The target is the gamma subunit of sarcosine oxidase from Rhodobacterales, or possibly one domain of it. The site is a patch of strands and adjoining loops, addressed here by a nanobody.

Target sequence: MTDLIPTTAFGTTTARTATHGALSMAEDVTTALASVALRRGADVPVPLGLPLPGPGGWAGADGAMAVCMGPDQWLILGADGAGGDFAADIAAAAPDCSVTEQTDGWVILDIRSKDDADGAPMAELLTRLVNLDPATLAPGRATRSQTGHLGIIALRLAPDRLLLLGLRSAAESLWQHLDGTLRRLAVPR

Starting nanobody: DVQLVESGGGLVQPGGSLRLSCAYSGSTRSINFMDWYRQAPGKERELVAGILLLKLFSADSTNYADSVKGRFTISRDSAKNTVYLQMNSLKPEDTAVYYCNARRFVGPDTEDYWGQGTQVTVSS

Predicted structure:
């Protein structure tokens, strides 16, 4: 048994979860994050064999994902890398880039909708969370936005699956806002 | 630069089972989503089942059209670059050409690839 269990974004030893009807939300505690910024004159790297996306989308491969943060800046996510040397691994594949460990700076929230092949419940959730046309966040898309005045990055993974990244310092406020929204959507109209 | 080949179709009696396979090859590393669609004569192509192939955040995400829930199961074998559709309790209404679709998300763009289809006929 390990003697050290990483503290979640909420100061506990187990990932936080909530379920409201067909909607569920869970904290992901196993994914590592690193930022990549191009230095002047650098080529765009291909970390983990993953071509980096432009604005408005994410790119993914087995065990890895990337999202554009801004001009020449990306956030790279890797499976099973939380608490390891993830940034060092990315830096080895990203010469002449500024690479920074980000795992402890973010909270990762995985939202799922049960039995939702067409994405309508998830699209309804998005209309409640962000001031954007839900069509702009179809599967494959990603955007930086705000919900409840809290900054987030939203990634639509599938019709029934939404990933939200928020700053770890705001994790409790973000959770309470999202949990309230999910609860209200689960109440029949 | 991605090729999809469906197989496993055929003639089966009502209540029977078939397993469809979709082998994918070529530039497959960043295939993010695989779907099965079907199209019956005179009807529009409809989604049957889908699977998110991203090995991040626990298990793959699967989804199903209401008409096939509980009867069909989508799965993958990444070692064989193959996605399966197990079809049980088949009904005459399931008669269609079944197509495999692969999607790669490249930033905001989506690249779609389609197979040639495999015929499934459910008849006495």
């Amino acid at each position: 048994m390990t003697d050290l269990i990483p503290t979640t974004a909420f100061g506990t030893t187990t990932a936080r979860t909530a379920t409201h009807g067909a909607l569920s939300m869970a904290e992901d505690v196993t994914t590592a994050l690193a930022s990549v910024a191009l230095r002047r004159g650098a080529d765009v790297p291909v970390p983990l064999g993953l071509p980096l996306p432009g604005p408005g989308g994410w790119a993914g491969a087995d065990g890895a994902m990337a999202v554009c943060m801004g001009p020449d800046q990306w956030l790279i996510l890797g499976a099973d890398g939380a608490g390891g040397d993830f940034a060092a691994d990315i830096a080895a594949a990203a010469p002449d880039c500024s690479v920074t460990e980000q795992t402890d700076g973010w909270v990762i929230l995985d939202i799922r909708s049960k039995d939702d092949a067409d994405g309508a419940p998830m699209a309804e959730l998005l209309t409640r969370l962000v001031n954007l046309d839900p069509a702009t966040l179809a599967p494959g898309r990603a955007t930086r936005s705000q919900t409840g005045h809290l900054g987030i990055i939203a990634l639509r993974l599938a019709p029934d699956r939404l990933l939200l990244l928020g700053l770890r310092s705001a994790a409790e406020s973000l959770w309470q806002h999202l949990d309230g929204t999910l609860r209200r959507l689960a109440v029949p109209r | 630069d991605v090729q999809l080949v469906e197989s496993g179709g055929g003639l089966v009696q009502p209540g029977g089972s078939l397993r469809l396979s979709c082998a994918y090859s070529g530039s497959t590393r960043s295939i993010n989503f695989m779907d099965w669609y079907r199209q019956a004569p005179g009807k529009e192509r409809e989604l049957v089942a889908g699977i998110l192939l991203l090995k991040l955040f626990s298990a793959d995400s699967t989804n199903y059209a209401d008409s096939v829930k509980g009867r069909f199961t989508i799965s993958r074998d990444s070692a064989k670059n193959t996605v399966y559709l197990q079809m049980n309790s088949l009904k005459p209404e399931d008669t269609a050409v079944y197509y495999c679709n692969a999607r790669r998300f490249v930033g905001p763009d989506t690249e779609d690839y389609w197979g040639q289809g495999t015929q499934v006929t459910v008849s006495s």

Numbering runs sequentially along each chain, without an antibody scheme. On the target, the site takes in W58 through M65, the loop from L48 to G57, P139 through R141, and L157 through R161. Nothing here is measured at the bench: every structure and every effect comes from computation. Each design adds mutations to the parent, the best nanobody so far, which stays in place unless a design improves on it.

The first design makes two CDR2 mutations, L to I at position 52 and L to A at position 54. The former leucine rests on target L157, the latter on target W58, G60 and M65. Together they are expected to reduce affinity sharply. No reliable binding arrangement emerges, so the cause is uncertain, though lost hydrophobic packing is plausible.

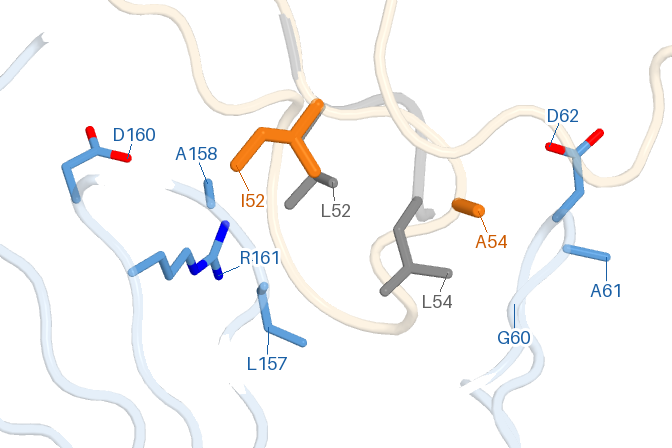
L to I at position 52 and L to A at position 54, overlaid on the parent's pose near target G60, A61 and L157, with old side chains gray, new ones orange and target residues blue. These views use one predicted model apiece and draw its polar contacts as dashes; the discussion ignores those that don't recur across predictions.

In CDR1, R to N at position 29 replaces an arginine that lies against target A61 and hydrogen bonds to the backbone of target L48. Affinity is expected to stay about the same. Asparagine bonds to the target's G49 backbone instead, suggesting that either polar side chain can serve this loop.

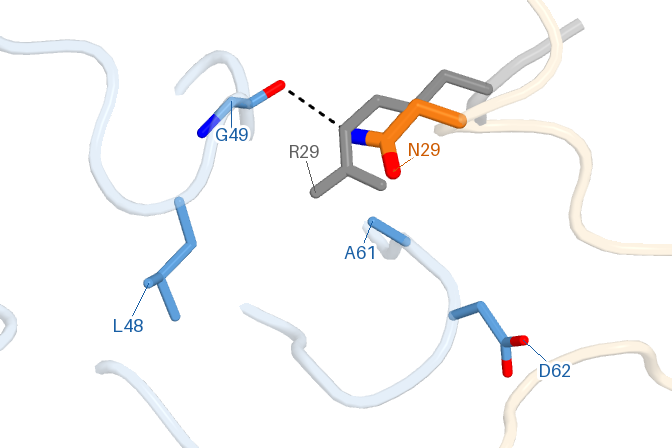
R to N at position 29, with target L48, G49, A61 and D62.

Next door, S to L at position 30 alters a serine that only grazes target P51, G60 and A61. This mutation is expected to enhance affinity, and the design becomes the parent. Leucine settles against P51 and A61, probably covering nonpolar surface that serine leaves open. New backbone hydrogen bonds also join binder R29 to target D62 and binder G107 to target W58.

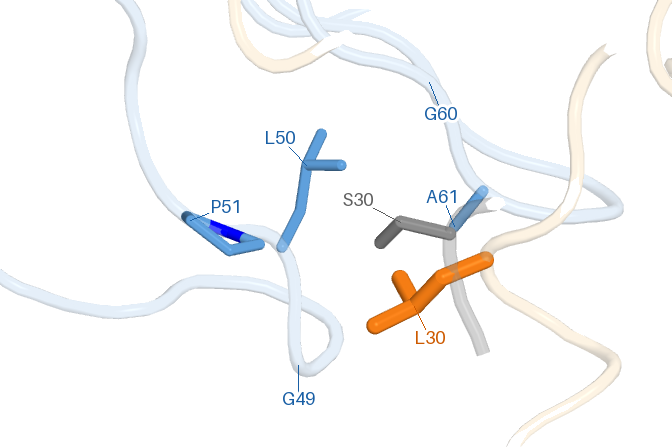
S to L at position 30, with target P51, G60 and A61.

Another design combines K to H at position 55 with F to P at position 105, in CDR3. The lysine contacts target D62 and bonds to it through its own backbone, while the phenylalanine spans target W58, P139 and G140. The pair is expected to reduce affinity. Histidine finds no lasting partner, proline keeps only W58, and both recently gained backbone bonds disappear. Either mutation could be responsible.

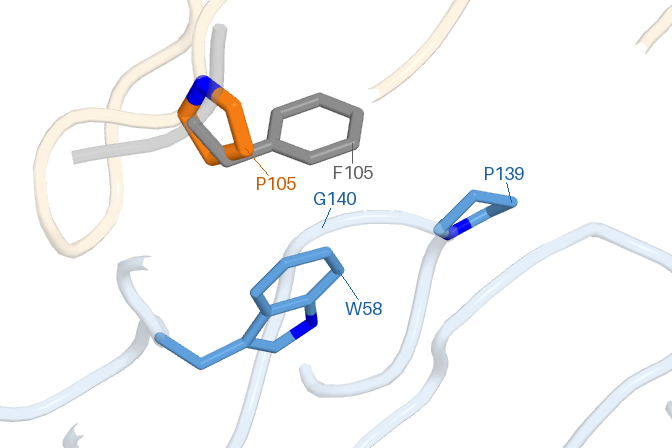
F to P at position 105, with target W58, P139 and G140.

L to I at position 54 and F to A at position 105 change two residues that both lean on target W58. Reduced affinity is expected. Isoleucine keeps W58 and adds target M65, but alanine cannot reach P139 or G140. That lost coverage may matter, although the isoleucine's share is unknown.

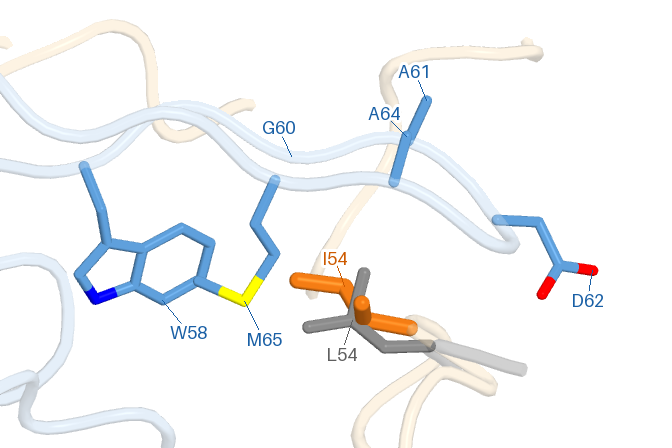
L to I at position 54, with target W58 and M65.

Three mutations come together in R to K at position 29, L to I at position 52 and F to M at position 105. The original residues engage, respectively, the target's L48 and D62 backbones, L157, and the W58, P139 and G140 patch. Affinity is expected to fall steeply. Lysine loses both hydrogen bonds and methionine retains only G140, while isoleucine touches L157 and A158. The losses may add up, but cannot be separated.

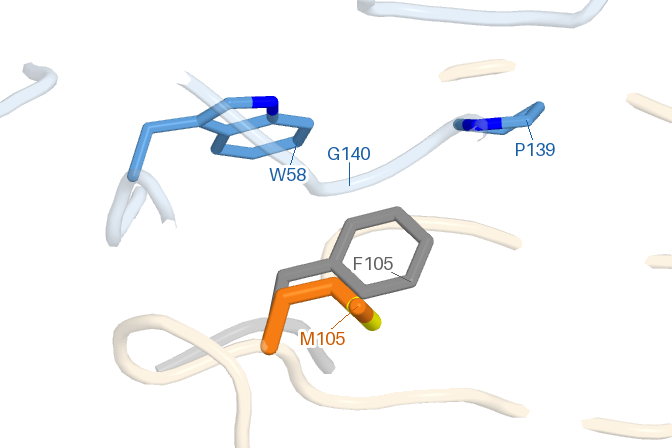
F to M at position 105, with target W58, P139 and G140.

N to S at position 32 shortens a CDR1 residue that contacts target W58 and G60 and hydrogen bonds to the G60 backbone. The change is expected to reduce affinity. Serine keeps only W58, and backbone bonds from binder R29 and A59 also vanish. In this parent, asparagine may help steady the neighboring contacts.

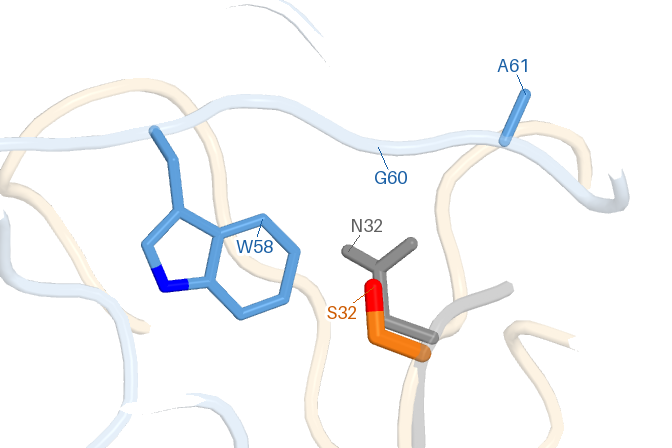
N to S at position 32, with target W58, G60 and A61.

A further design carries L to I at position 30, L to R at position 53 and L to W at position 56. The first leucine sits on target P51 and A61, the second brushes D62, and the third lies among T31, G63, M65 and L77 through A79. The combination is expected to reduce affinity. Tryptophan adds a hydrogen bond to T31 and arginine stays peripheral, but isoleucine scarcely meets P51 and A61. Looser packing there, or awkward bulk at 56, could outweigh the added bond.

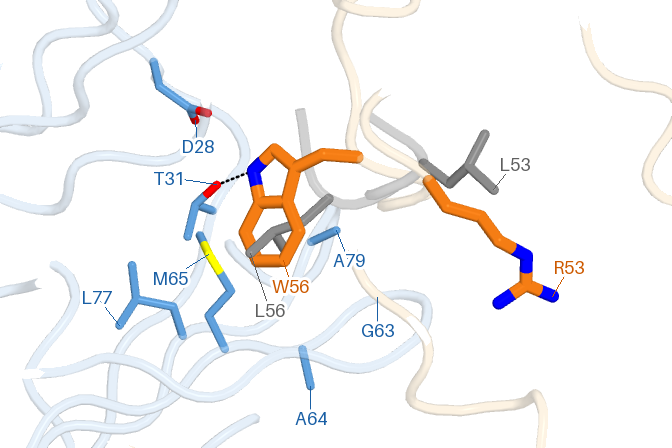
L to W at position 56 and L to R at position 53, with target T31, G63, M65, L77 and A79.

L to Q at position 56 changes that same leucine, now alongside V to N at position 106 and E to Y at position 111. The valine lightly touches target W58, and the glutamate has no steady partner. These mutations are expected to enhance affinity, and all three pass into the new parent. Glutamine hydrogen bonds to the backbones of target A61, G63 and A64, asparagine skims P51 through P53, W58 and A59, and tyrosine makes no stable contact. An amide suits exposed backbone, though this design alone cannot assign credit.

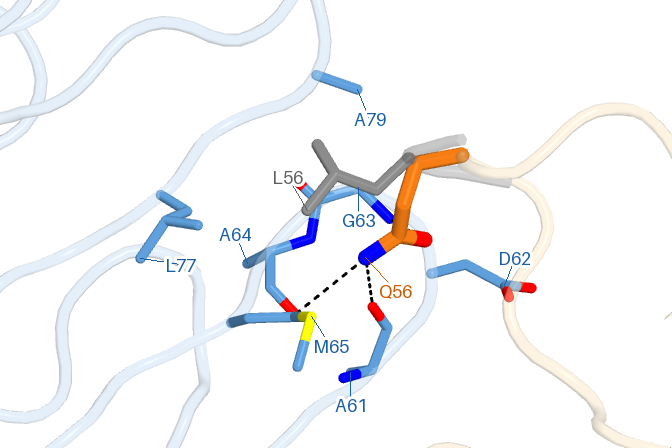
L to Q at position 56, with target A61, G63, A64 and A79.

Q to T at position 56 then replaces the glutamine bonded to those three backbone sites. A reduction in affinity is expected. Threonine bonds only to target G63, and binder K55 loses its backbone bond to target D62. Polarity alone seems insufficient without glutamine's reach.

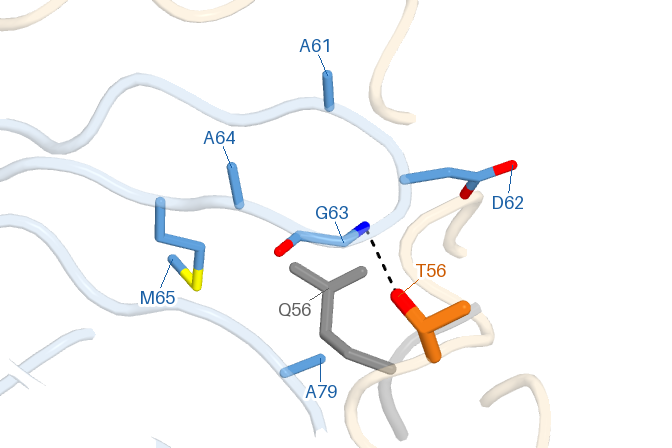
Q to T at position 56, with target A61, G63 and A64.

The next design has N to D at position 32, L to Y at position 52 and K to A at position 55. In the parent these residues supply the bond to target G60, packing on L157 and A158, and a salt bridge to D62. They are expected to reduce affinity greatly when mutated together. Aspartate loses the G60 bond, tyrosine keeps only A158, and alanine leaves D62. Any of these losses could contribute.

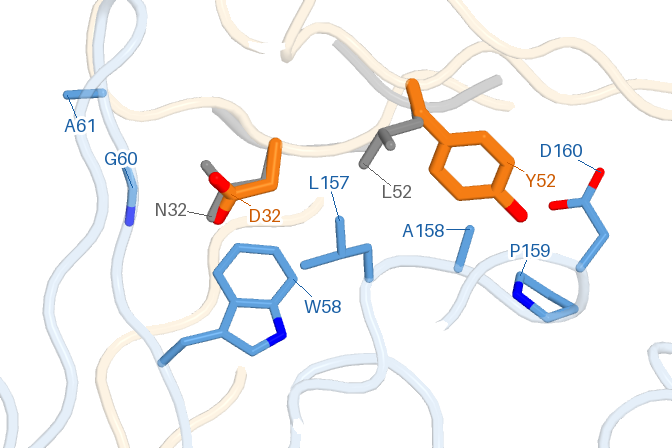
L to Y at position 52 and N to D at position 32, with target W58, G60, L157 and A158.

N to G at position 106 removes a side chain that only skims target P51 through P53, W58 and A59. Affinity is expected to decrease. Glycine loses the faint touches on P51 and the target's L52, which hardly explains the result. A more flexible CDR3 is one possibility.

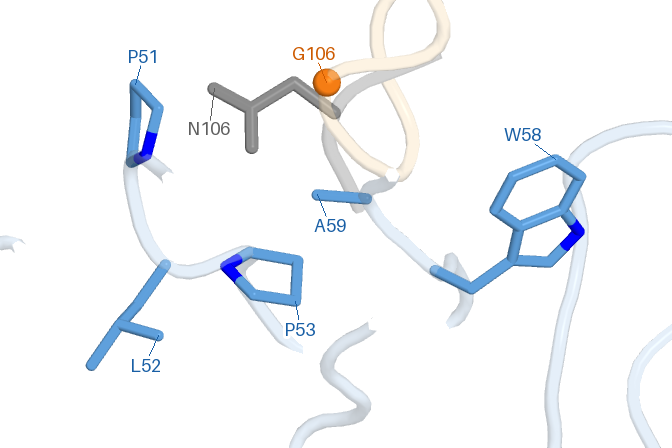
N to G at position 106, with target P51, P53, W58 and A59.

L to V at position 52 trims the leucine resting on target L157 and A158. This too is expected to reduce affinity. Valine scarcely reaches either, and binder K55 loses its hold on target D62. Leucine's length may help seat the whole CDR2 loop.

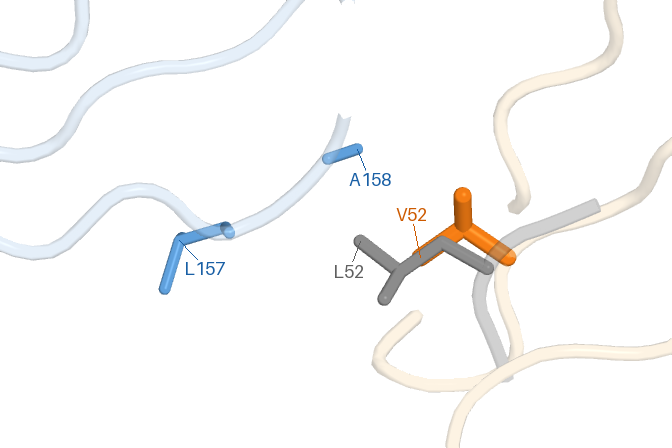
L to V at position 52, with target L157 and A158.

N to D at position 32 returns with K to P at position 55 and F to T at position 105, altering the partners of target G60, D62 and the patch around W58. The set is expected to reduce affinity severely. The prediction yields no trustworthy complex, leaving no contacts to interpret, although proline would both remove a charge and constrain CDR2.

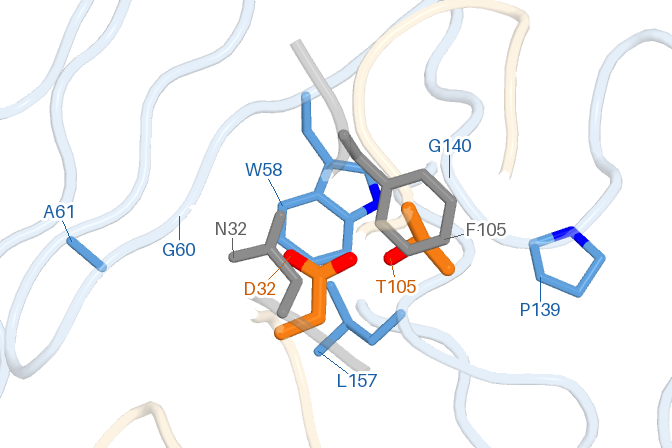
F to T at position 105 and N to D at position 32, with target W58, G60, P139 and G140.

Alone, F to N at position 105 exchanges the ring lying across target W58, P139 and G140 for an amide. Essentially unchanged affinity is expected. Asparagine still contacts W58 and G140 and hydrogen bonds to both backbones, apparently compensating for the lost aromatic surface.

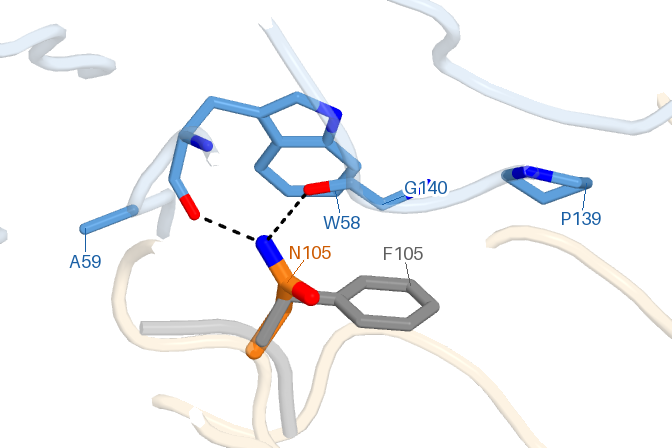
F to N at position 105, with target W58, P139 and G140.

N to S at position 32 is now paired with L to V at position 53. The asparagine contacts target W58 and bonds to G60, while the leucine just brushes D62. The pair is expected to enhance affinity, and both mutations are kept. Serine touches only W58 and valine remains marginal, but backbone bonds return between binder R29 and target D62, and between binder A59 and target R161. The loops may sit better as a whole. Since serine alone fares worse in an earlier parent, the gain seems to depend on valine or on the intervening mutations.

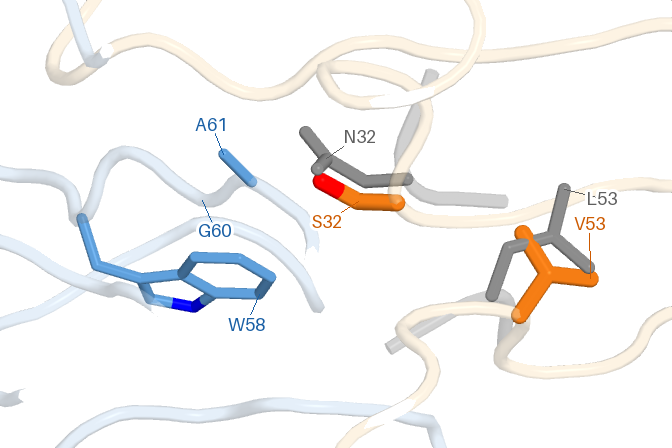
N to S at position 32 and L to V at position 53, with target W58, G60 and A61.

This design is the best overall, with a confidently modelled interface and an expected affinity far above the starting nanobody's. It carries L30, S32, V53, Q56, N106 and Y111.

Final nanobody: DVQLVESGGGLVQPGGSLRLSCAYSGSTRLISFMDWYRQAPGKERELVAGILVLKQFSADSTNYADSVKGRFTISRDSAKNTVYLQMNSLKPEDTAVYYCNARRFNGPDTYDYWGQGTQVTVSS

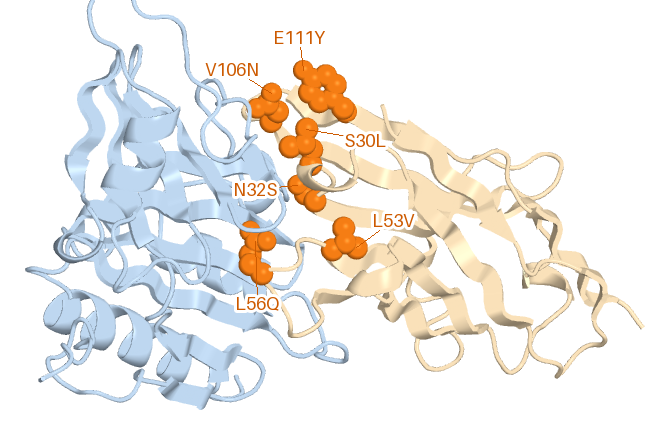
The whole final complex, with the target pale blue, the binder pale orange and side chains that differ from the start as orange spheres.

Against this target, the predictions favor nonpolar packing combined with hydrogen bonds to exposed backbone. Binder position 30 favors leucine against target P51 and A61, position 52 leucine against L157, and position 56 a long amide reaching the backbone around G63. The best design also retains L54 on target W58 and K55 beside target D62, though neither is tested alone. Position 105 accepts phenylalanine or asparagine bridging target W58 and G140, position 29 accepts arginine or asparagine, and the choice at 32 depends on its surroundings. The predictions discourage shortening the side chains at 52 and 56, placing glycine at 106, and giving up several established contacts at once.